# Editing a minibinder against a Symbiodinium PDZ protein

A single tryptophan stood among the strand residues of the binding site on this target, a PDZ domain-containing protein from Symbiodinium. The rest of the site came from loops and helical positions, and the binder was a 63-residue miniprotein. Every structure and binding effect described here was computed, and none was measured.

Target sequence (possibly one domain of the protein): MFCDCCAENEAALEMGIDEKRVSPMDVIESHPGNYVYDVKLKCPLDNLMEALDTADTELTIIGDVRGSVVSDWNENNPPSRQIGMYDRIVKVDGVQCPGTKEVVKLLTDKIASGVPITFQRPQERTVTVERTARLGMNLNYRKGGHSKPWIASIEESATERCLIDQWNKDHPHQKVAVHDRVISVNGQTLSASETVEKLRTASGTLTIKLVHFEL

Starting binder: RRRRKMTVSEMIEFLKSIPEDFEVVNVDEDDDEVEVRLPDTGETITLTTNPGGEPYLTYRIRI

Predicted starting complex, target first:
Amino acid sequence: MFCDCCAENEAALEMGIDEKRVSPMDVIESHPGNYVYDVKLKCPLDNLMEALDTADTELTIIGDVRGSVVSDWNENNPPSRQIGMYDRIVKVDGVQCPGTKEVVKLLTDKIASGVPITFQRPQERTVTVERTARLGMNLNYRKGGHSKPWIASIEESATERCLIDQWNKDHPHQKVAVHDRVISVNGQTLSASETVEKLRTASGTLTIKLVHFEL
Amino acid sequence: RRRRKMTVSEMIEFLKSIPEDFEVVNVDEDDDEVEVRLPDTGETITLTTNPGGEPYLTYRIRI
């Protein structure tokens, strides 16, 4: 299942999308461009809740695209409105939701009779640092399940090197922030606990892939 | 499906799963949250109620 955002935007064409001569091993990635799109869903609440990751109390995101709610929608809609992994719910029935409690309350009341939902597609970010100091962040995570760790806070310090804070200062257009989800480390997709342990203990070059939400 | 609140029994079960030497560092009455801290690692564990009504443990660690 792929989320494909193939808008004809000339600035986005250099990412290798839509190349007809691409071999089977060269998967074309969608361009998560931090844009919003609208979906109309009518389904049993439990079926939608199975697709959601509600671990972060402030951001409700898609955590599983394999169920029928997401797959049925995507089979009948263009790539620009297909629901993708990690896409964030920002509005339910036209109401902007400040957090997960509000999202779930509105969905509980309205999803069975049908409701428009506005999603925000996050951006992929890749952080590469040499592990010579602390990363300088707090991570939230759950044990069990498939929820990815998310950034709780990013530290600034006058007396210690904080690699993530320095990354954000050096790369203001590729910064990472609170609520971002850690997807993989050094090319590995691991459990949440294993991801956190690898970030805590690994040495050498760390390459961290995240999804980032423009708030 | 209705949103349910955590029962006293569920709270007791989750508190029993936490080592007795943990320190309670925060109680948030508005969100039904209890936060405890591991004395050796500084990792925190938050017991909270998800929007579906089930209590969950969220771990936080400094890296």
């Amino acid at each position: 299942m792929f989320c494909d955002c193939c808008a004809e935007n000339e600035a986005a064409l250099e990412m290798g999308i839509d190349e007809k001569r691409v071999s089977p091993m060269d998967v074309i990635e969608s361009h998560p461009g931090n844009y919003v799109y609208d979906v109309k869903l009518k389904c049993p609440l439990d079926n939608l809740m199975e697709a959601l990751d509600t671990a972060d109390t402030e951001l409700t995101i898609i955590g599983d695209v394999r169920g029928s709610v997401v797959s049925d929608w995507n089979e009948n809609n263009p790539p620009s409105r297909q629901i993708g992994m990690y896409d964030r719910i920002v509005k339910v029935d036209g109401v902007q939701c400040p957090g997960t409690k509000e999202v779930v309350k509105l969905l509980t009341d309205k999803i069975a009779s049908g409701v428009p939902i506005t999603f925000q597609r996050p951006q992929e970010r890749t952080v590469t640092v040499e592990r010579t100091a602390r990363l300088g962040m707090n991570l939230n995570y759950r044990k069990g399940g498939h929820s990815k760790p998310w950034i709780a806070s990013i530290e600034e310090s006058a007396t210690e090197r904080c690699l993530i804070d320095q990354w954000n200062k050096d790369h203001p257009h590729q910064k990472v922030a609170v609520h971002d989800r850690v997807i993989s480390v050094n090319g590995q997709t691991l459990s949440a606990s294993e991801t956190v342990e690898k970030l805590r203990t690994a040495s050498g070059t760390l390459t961290i892939k995240l999804v980032h939400f423009e708030l | 499906r209705r949103r349910r609140k955590m029962t006293v029994s569920e709270m007791i079960e989750f508190l029993k799963s936490i080592p007795e030497d943990f320190e309670v560092v925060n109680v948030d009455e508005d969100d039904d949250e209890v936060e405890v801290r591991l004395p050796d690692t500084g990792e925190t564990i938050t017991l909270t109620t998800n929007p579906g009504g089930e209590p969950y443990l969220t771990y936080r660690i400094r890296i």

The binder's fourth strand, including residues 56 to 63, paired with the target strand around Leu139. Each round edited the incumbent, the best design up to that point. Residues numbered above 63 belong to the target, and lower numbers to the binder unless stated otherwise.

## Round 1: D31S/R60K/I63E

Loop residue Asp31 formed a salt bridge with Lys101, while Arg60 lay against Asn138 and Ala152 and hydrogen-bonded to Asn140. The terminal Ile63 sat in a pocket of Leu135, Met137, Leu139, Leu199 and Arg200. The variant ranked far lower than the incumbent and was dropped. No reliable pose emerged. Burying a carboxylate in that mostly hydrophobic pocket was a likely cost, though the other edits may have contributed.

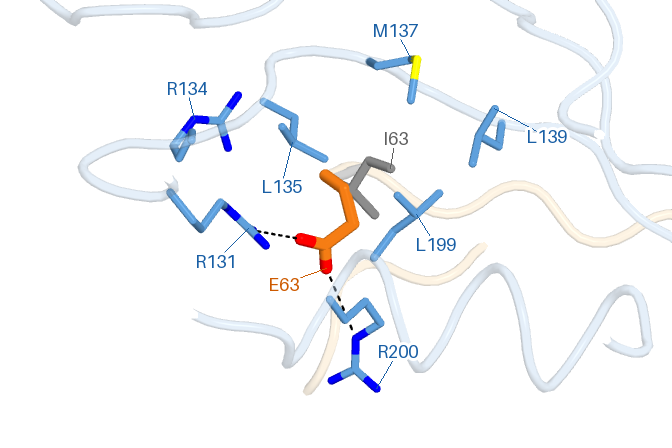
I63E with the old side chain in gray, the new one in orange, and target residues including Leu135, Leu139 and Leu199 in blue. Throughout, dashed lines are the polar contacts of just the one model drawn; the discussion ignores those that don't recur across predictions.

## Round 2: P51L/R60H/I63Q

Pro51, in a loop, touched the target's Thr54, Thr100 and Val104, and Arg60 and Ile63 had the contacts just described. Predicted binding was weaker, so the incumbent stayed. The complex could not be modelled with confidence. Glutamine is uncharged but polar, and may also have suited the pocket poorly.

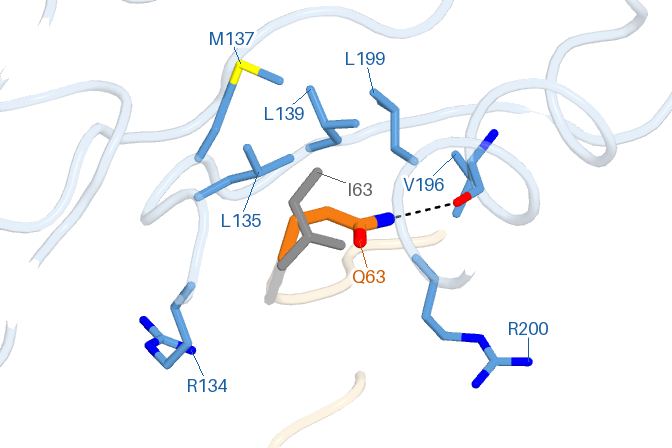
I63Q with target residues Leu135, Met137, Leu139 and Leu199.

## Round 3: E43I/P51F/I63L

Glu43, on the third strand, hydrogen-bonded to Tyr141; Pro51 and the pocket residue Ile63 were edited with it. The variant scored level with the incumbent and was not kept. Ile43 made no lasting contact, Phe51 met the target's Thr57, Thr100 and Lys101, and Asn50 lost its hydrogen bond to Arg142. Leu63 retained most pocket contacts, suggesting that another aliphatic side chain could fit.

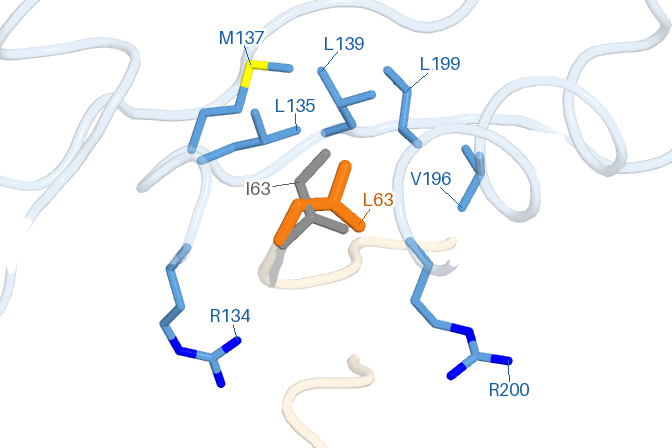
I63L with target residues Leu135, Leu139, Leu199 and Arg200.

## Round 4: R1A/L57A/R60K/I63L

Arg1 formed a salt bridge with the target's Asp46, and Leu57 grazed Tyr141 and Arg142. Arg60 lay across the target strand, and Ile63 filled the pocket. The ranking hardly moved, leaving the incumbent in place. The salt bridge disappeared, and Lys60 kept the packing without the Asn140 hydrogen bond, so neither polar link seemed essential.

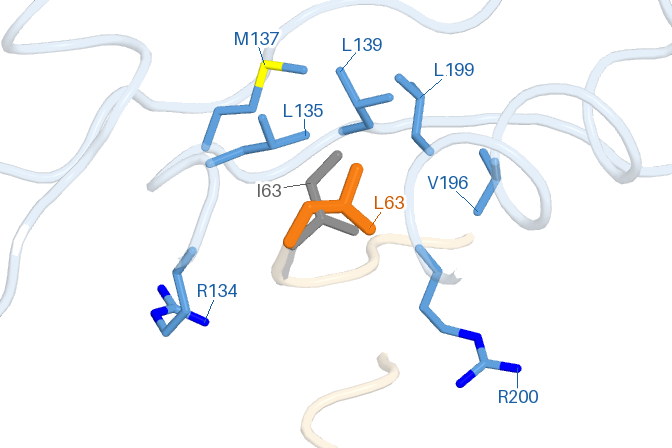
I63L beside target residues Leu135, Met137, Leu139 and Val196.

## Round 5: T48V/Y56F/R62K

Thr48 brushed Arg142, and Tyr56 rested against it. Arg62 formed salt bridges with Glu155 and Glu160 and touched Asn138, but lay close to the like-charged Arg134. Predicted binding was about the same, and the edits were set aside. Phe56 added contact with the target's Ala55. Lys62 kept only the Glu155 bridge and still put a positive charge near Arg134, probably leaving any repulsion unresolved.

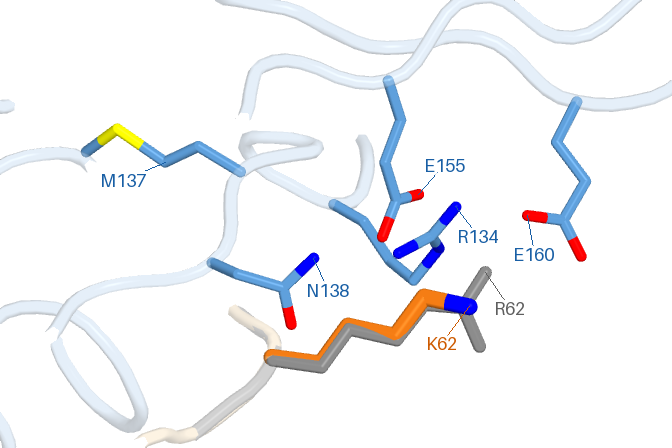
R62K with target residues Arg134, Glu155 and Glu160.

## Round 6: Y56S/L57M

Both positions lay near Arg142, with Tyr56 against it and Leu57 only skimming it and Tyr141. The modelled interaction was essentially unchanged, and the incumbent remained. Ser56 hydrogen-bonded to Arg142, perhaps making up for the lost ring, while Met57 stayed peripheral.

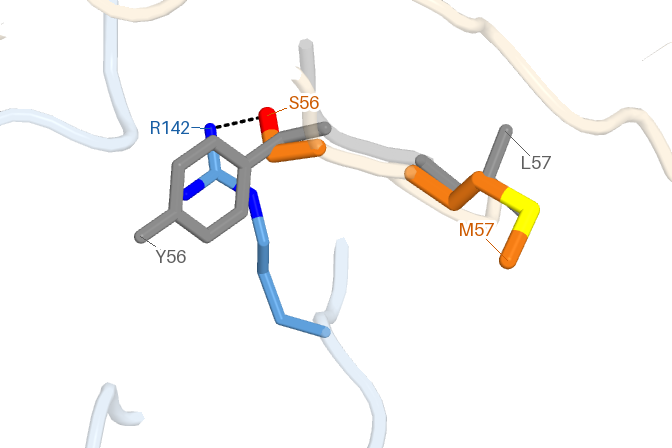
Y56S/L57M with target residue Arg142.

## Round 7: R3L/I61M

Arg3 had no persistent contact, and Ile61 paired with Leu139 through its backbone. This variant ranked alongside the incumbent and was not adopted. Leu3 reached Val104, and Met61 reached Val196 and Arg200. Lost contacts at Asn50 and Pro51 may have offset the added packing.

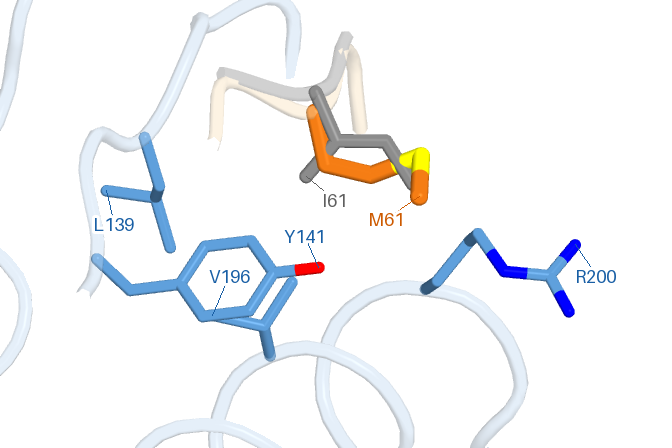
I61M with target residues Leu139, Val196 and Arg200.

## Round 8: D40A/T58V/I61L/I63V

Asp40 lay in a loop without steady contact. Thr58 touched Asn140 and Trp150 and hydrogen-bonded to Arg142, Ile61 paired with Leu139, and Ile63 occupied the pocket. The modelled interaction got stronger, and all four edits entered the incumbent.

Val58 kept the packing without the hydrogen bond, and the Leu57 backbone now bonded to Arg142. Leu61 reached Val196 and Arg200. Val63 preserved the pocket contacts and added a backbone hydrogen bond with Leu135. The smaller terminal side chain may have let the strand seat better, but no edit could be credited alone.

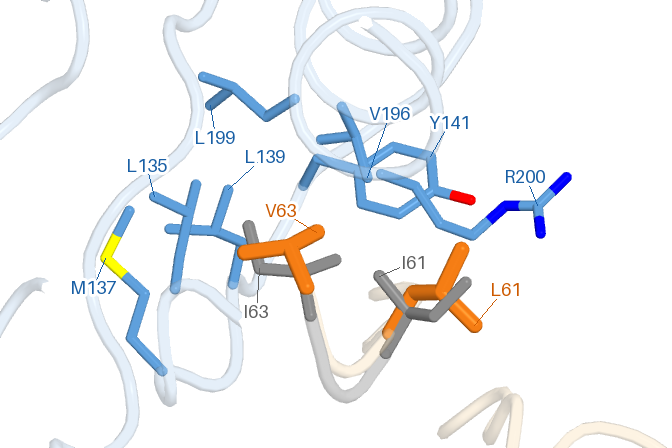
I63V/I61L with target residues Leu135, Leu139, Val196, Leu199 and Arg200.

## Round 9: E43K/R60F/L61R/R62H

Glu43 now only grazed Tyr141. Arg60 bonded to Asn140, Leu61 lay against Val196 and Arg200, and Arg62 bridged to the two glutamates. The variant scored far below the incumbent and was discarded. Its pose was too uncertain to read. Arg61 would have placed a charge by hydrophobic Val196 and positive Arg200, one plausible cause among four edits.

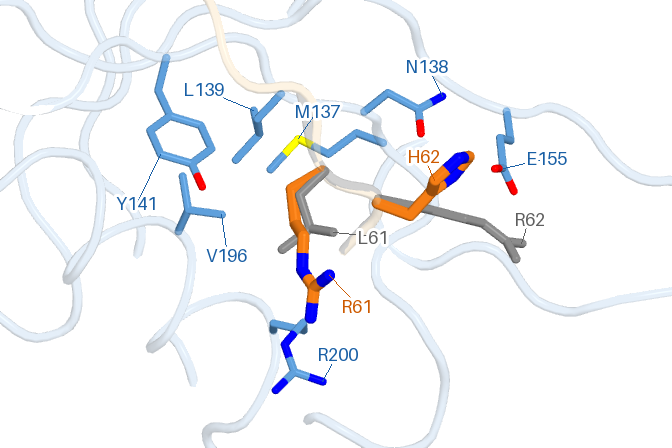
R62H/L61R with target residues Asn138, Glu155, Val196 and Arg200.

## Round 10: D21E/P51D/R62G

Asp21 made no stable contact, Pro51 now touched Lys101, and Arg62 still sat near Arg134 while holding its salt bridges. Predicted binding was stronger, making this the new incumbent. Gly62 gave up both bridges and made a backbone hydrogen bond to Asn138, while Asp51 touched the target only lightly. Relief of repulsion from Arg134 would fit the lack of gain with lysine, although R62G was never tested alone.

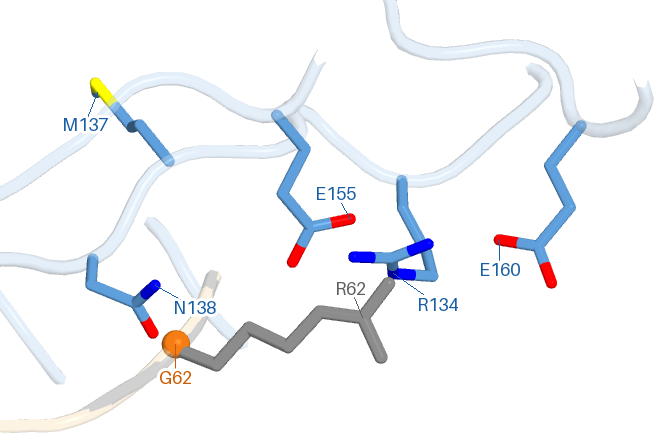
R62G with target residues Arg134, Asn138, Glu155 and Glu160.

## Round 11: P19F/T49S/R60Q

Neither Pro19 nor Thr49 engaged the target steadily, whereas Arg60 touched Asn138, Asn140 and Ala152. The design ranked higher, and all three edits were carried forward. Gln60 reproduced the arginine's contacts, and Ser49 brushed Lys101. Glu43 regained its Tyr141 hydrogen bond and added a salt bridge with Lys143. Shedding a positive charge may have helped at this arginine-rich site, though the edits were not separated.

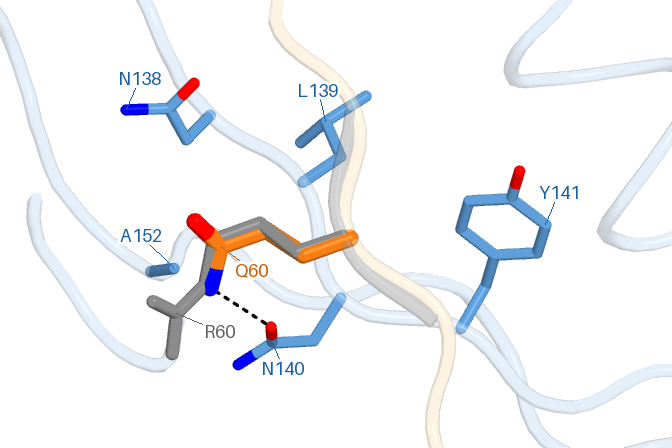
R60Q with target residues Asn138, Asn140 and Ala152.

## Round 12: L57E/V58W/V63F

Leu57 skimmed Tyr141 and Arg142, Val58 lay against Asn140 and Trp150, and Val63 sat in the pocket. The result ranked far lower and was rejected. No dependable pose was found. Aromatic rings may have been too bulky for one or both valine sites.

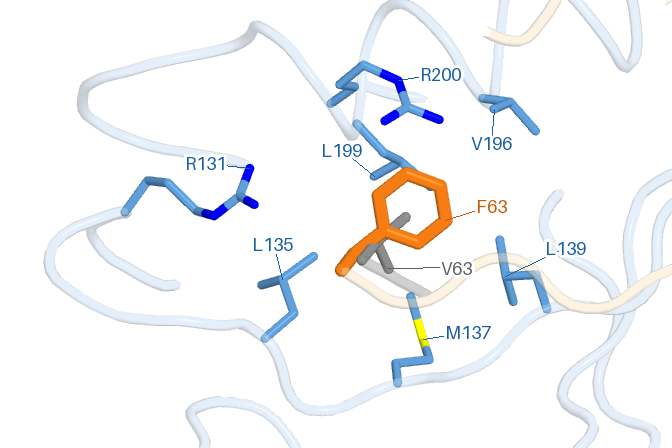
V63F with target residues Leu135, Met137, Leu139 and Leu199.

## Round 13: Y56Q/Y59W

Tyr56 touched the target's Ala55 and Arg142 and hydrogen-bonded to the backbone of its Thr54. Tyr59 paired with the Tyr141 backbone and lay against Tyr141 and Lys143. The modelled interaction got weaker, so the incumbent stood. Trp59 kept the same contacts, while Gln56 only bonded to Arg142, and Asn50 lost its contacts. Because serine had been tolerated at 56 in an earlier background, loss of that ring was an uncertain explanation.

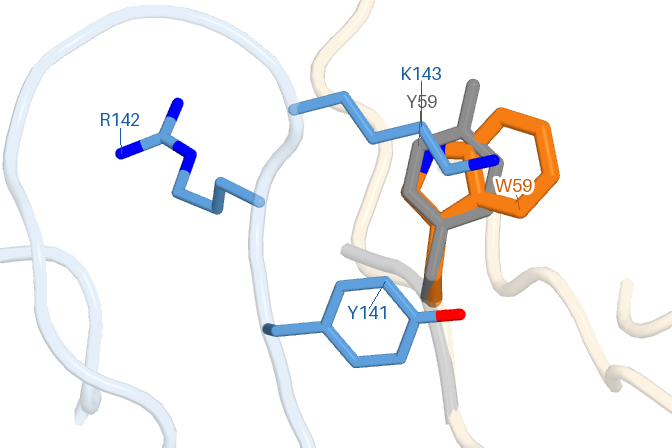
Y59W with target residues Tyr141, Arg142 and Lys143.

## Round 14: V8A/L47A

Val8 in the first helix and Leu47 on the third strand had no steady target contact. The variant scored above the incumbent and replaced it. Neither alanine engaged the target, and Asn50 lost its contacts here too, so the interface did not explain the gain.

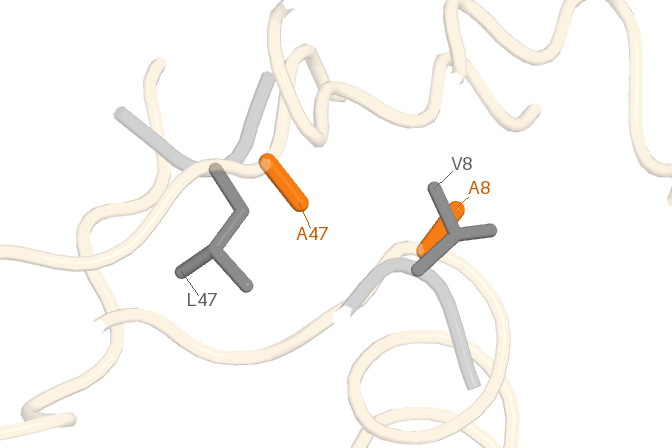
V8A/L47A, with no target residue close enough to be drawn.

## Round 15: E29D/D30E

Glu29 and Asp30 were loop residues without lasting target contact. Predicted binding held steady, and the swap was not kept. The new residues also stayed clear and preserved the charge, which probably left little to change.

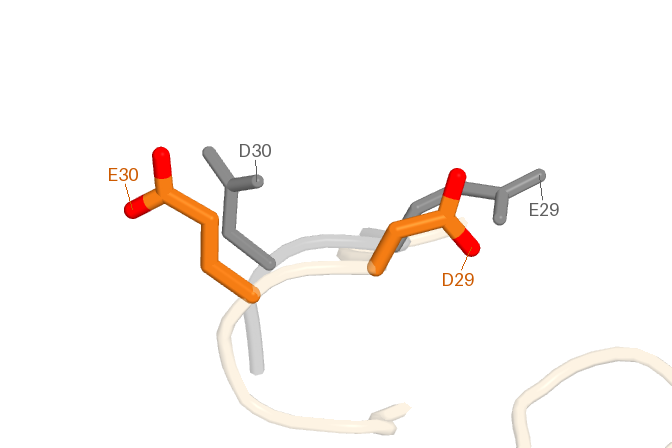
E29D/D30E, with no target residue near enough to show.

## Round 16: M11L/I18Q/N50D

Met11 and Ile18 lay in the first helix, and like Asn50 by this stage, held no stable target contact. The design scored on a par with the incumbent, which stayed. None of the replacements engaged the target, consistent with the flat result.

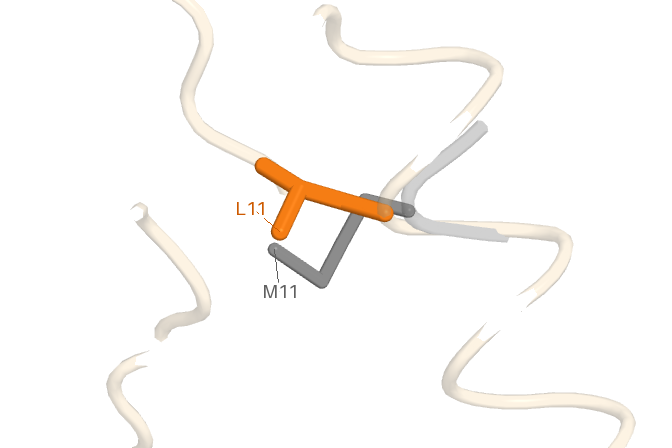
M11L, with no target residue within drawing range.

## Round 17: E43A/V58N/Y59D

Glu43 bonded to Tyr141 and Lys143, Tyr59 lay against the same pair, and Val58 touched Asn140 and Trp150. Predicted binding was far weaker, and the edits were dropped. The model gave no trustworthy pose. Removing two packing side chains along with a salt bridge probably undermined this end of the paired strand.

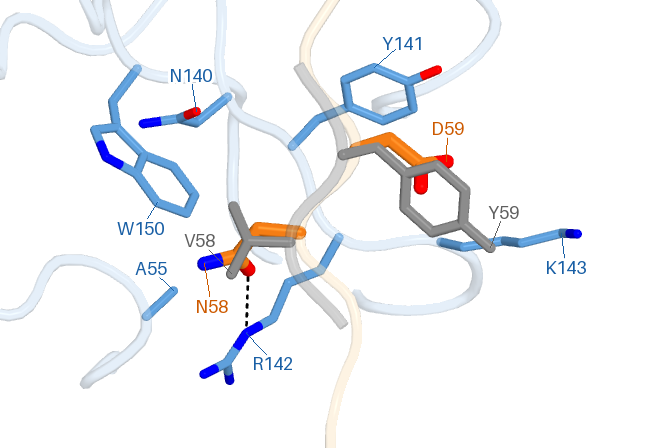
Y59D/V58N with target residues Asn140, Tyr141, Lys143 and Trp150.

## The best design

The round 14 design was best overall, combining the edits from rounds 8, 10, 11 and 14. It ranked far higher than the start, with a confidently modelled interface.

Final binder: RRRRKMTASEMIEFLKSIFEEFEVVNVDEDDDEVEVRLPATGETITATSNDGGEPYLVYQLGV

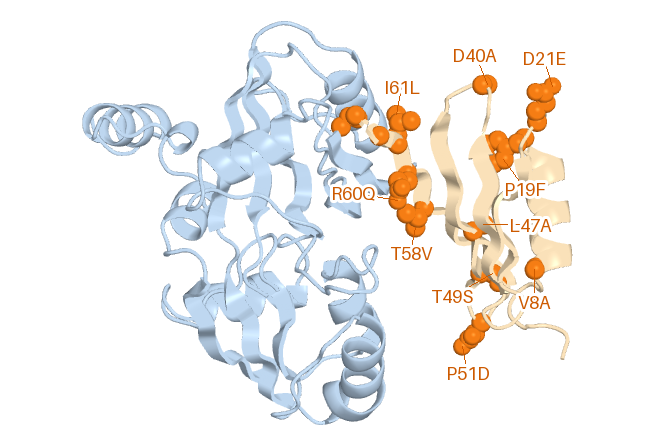
The final complex, with the target in pale blue, the binder in pale orange and side chains that differ from the start as orange spheres.

## What this target wants

The predictions favored a C-terminal strand whose backbone at 59, 61 and 63 paired with Tyr141, Leu139 and Leu135 to Met137. The preferred side chains were a small aliphatic valine at 63 for the pocket, leucine at 61 against Val196 and Arg200, and valine at 58 against Trp150. Tyr59 and Glu43 served Tyr141 and Lys143, and Tyr56 rested on Arg142. Neutral glutamine at 60 and glycine at 62 featured in higher-ranking designs.

The predictions argued against polar, charged or aromatic residues at 63, arginine at 61, tryptophan or asparagine at 58, and aspartate at 59. All of these came in combined edits, so the evidence for each single position remained an inference.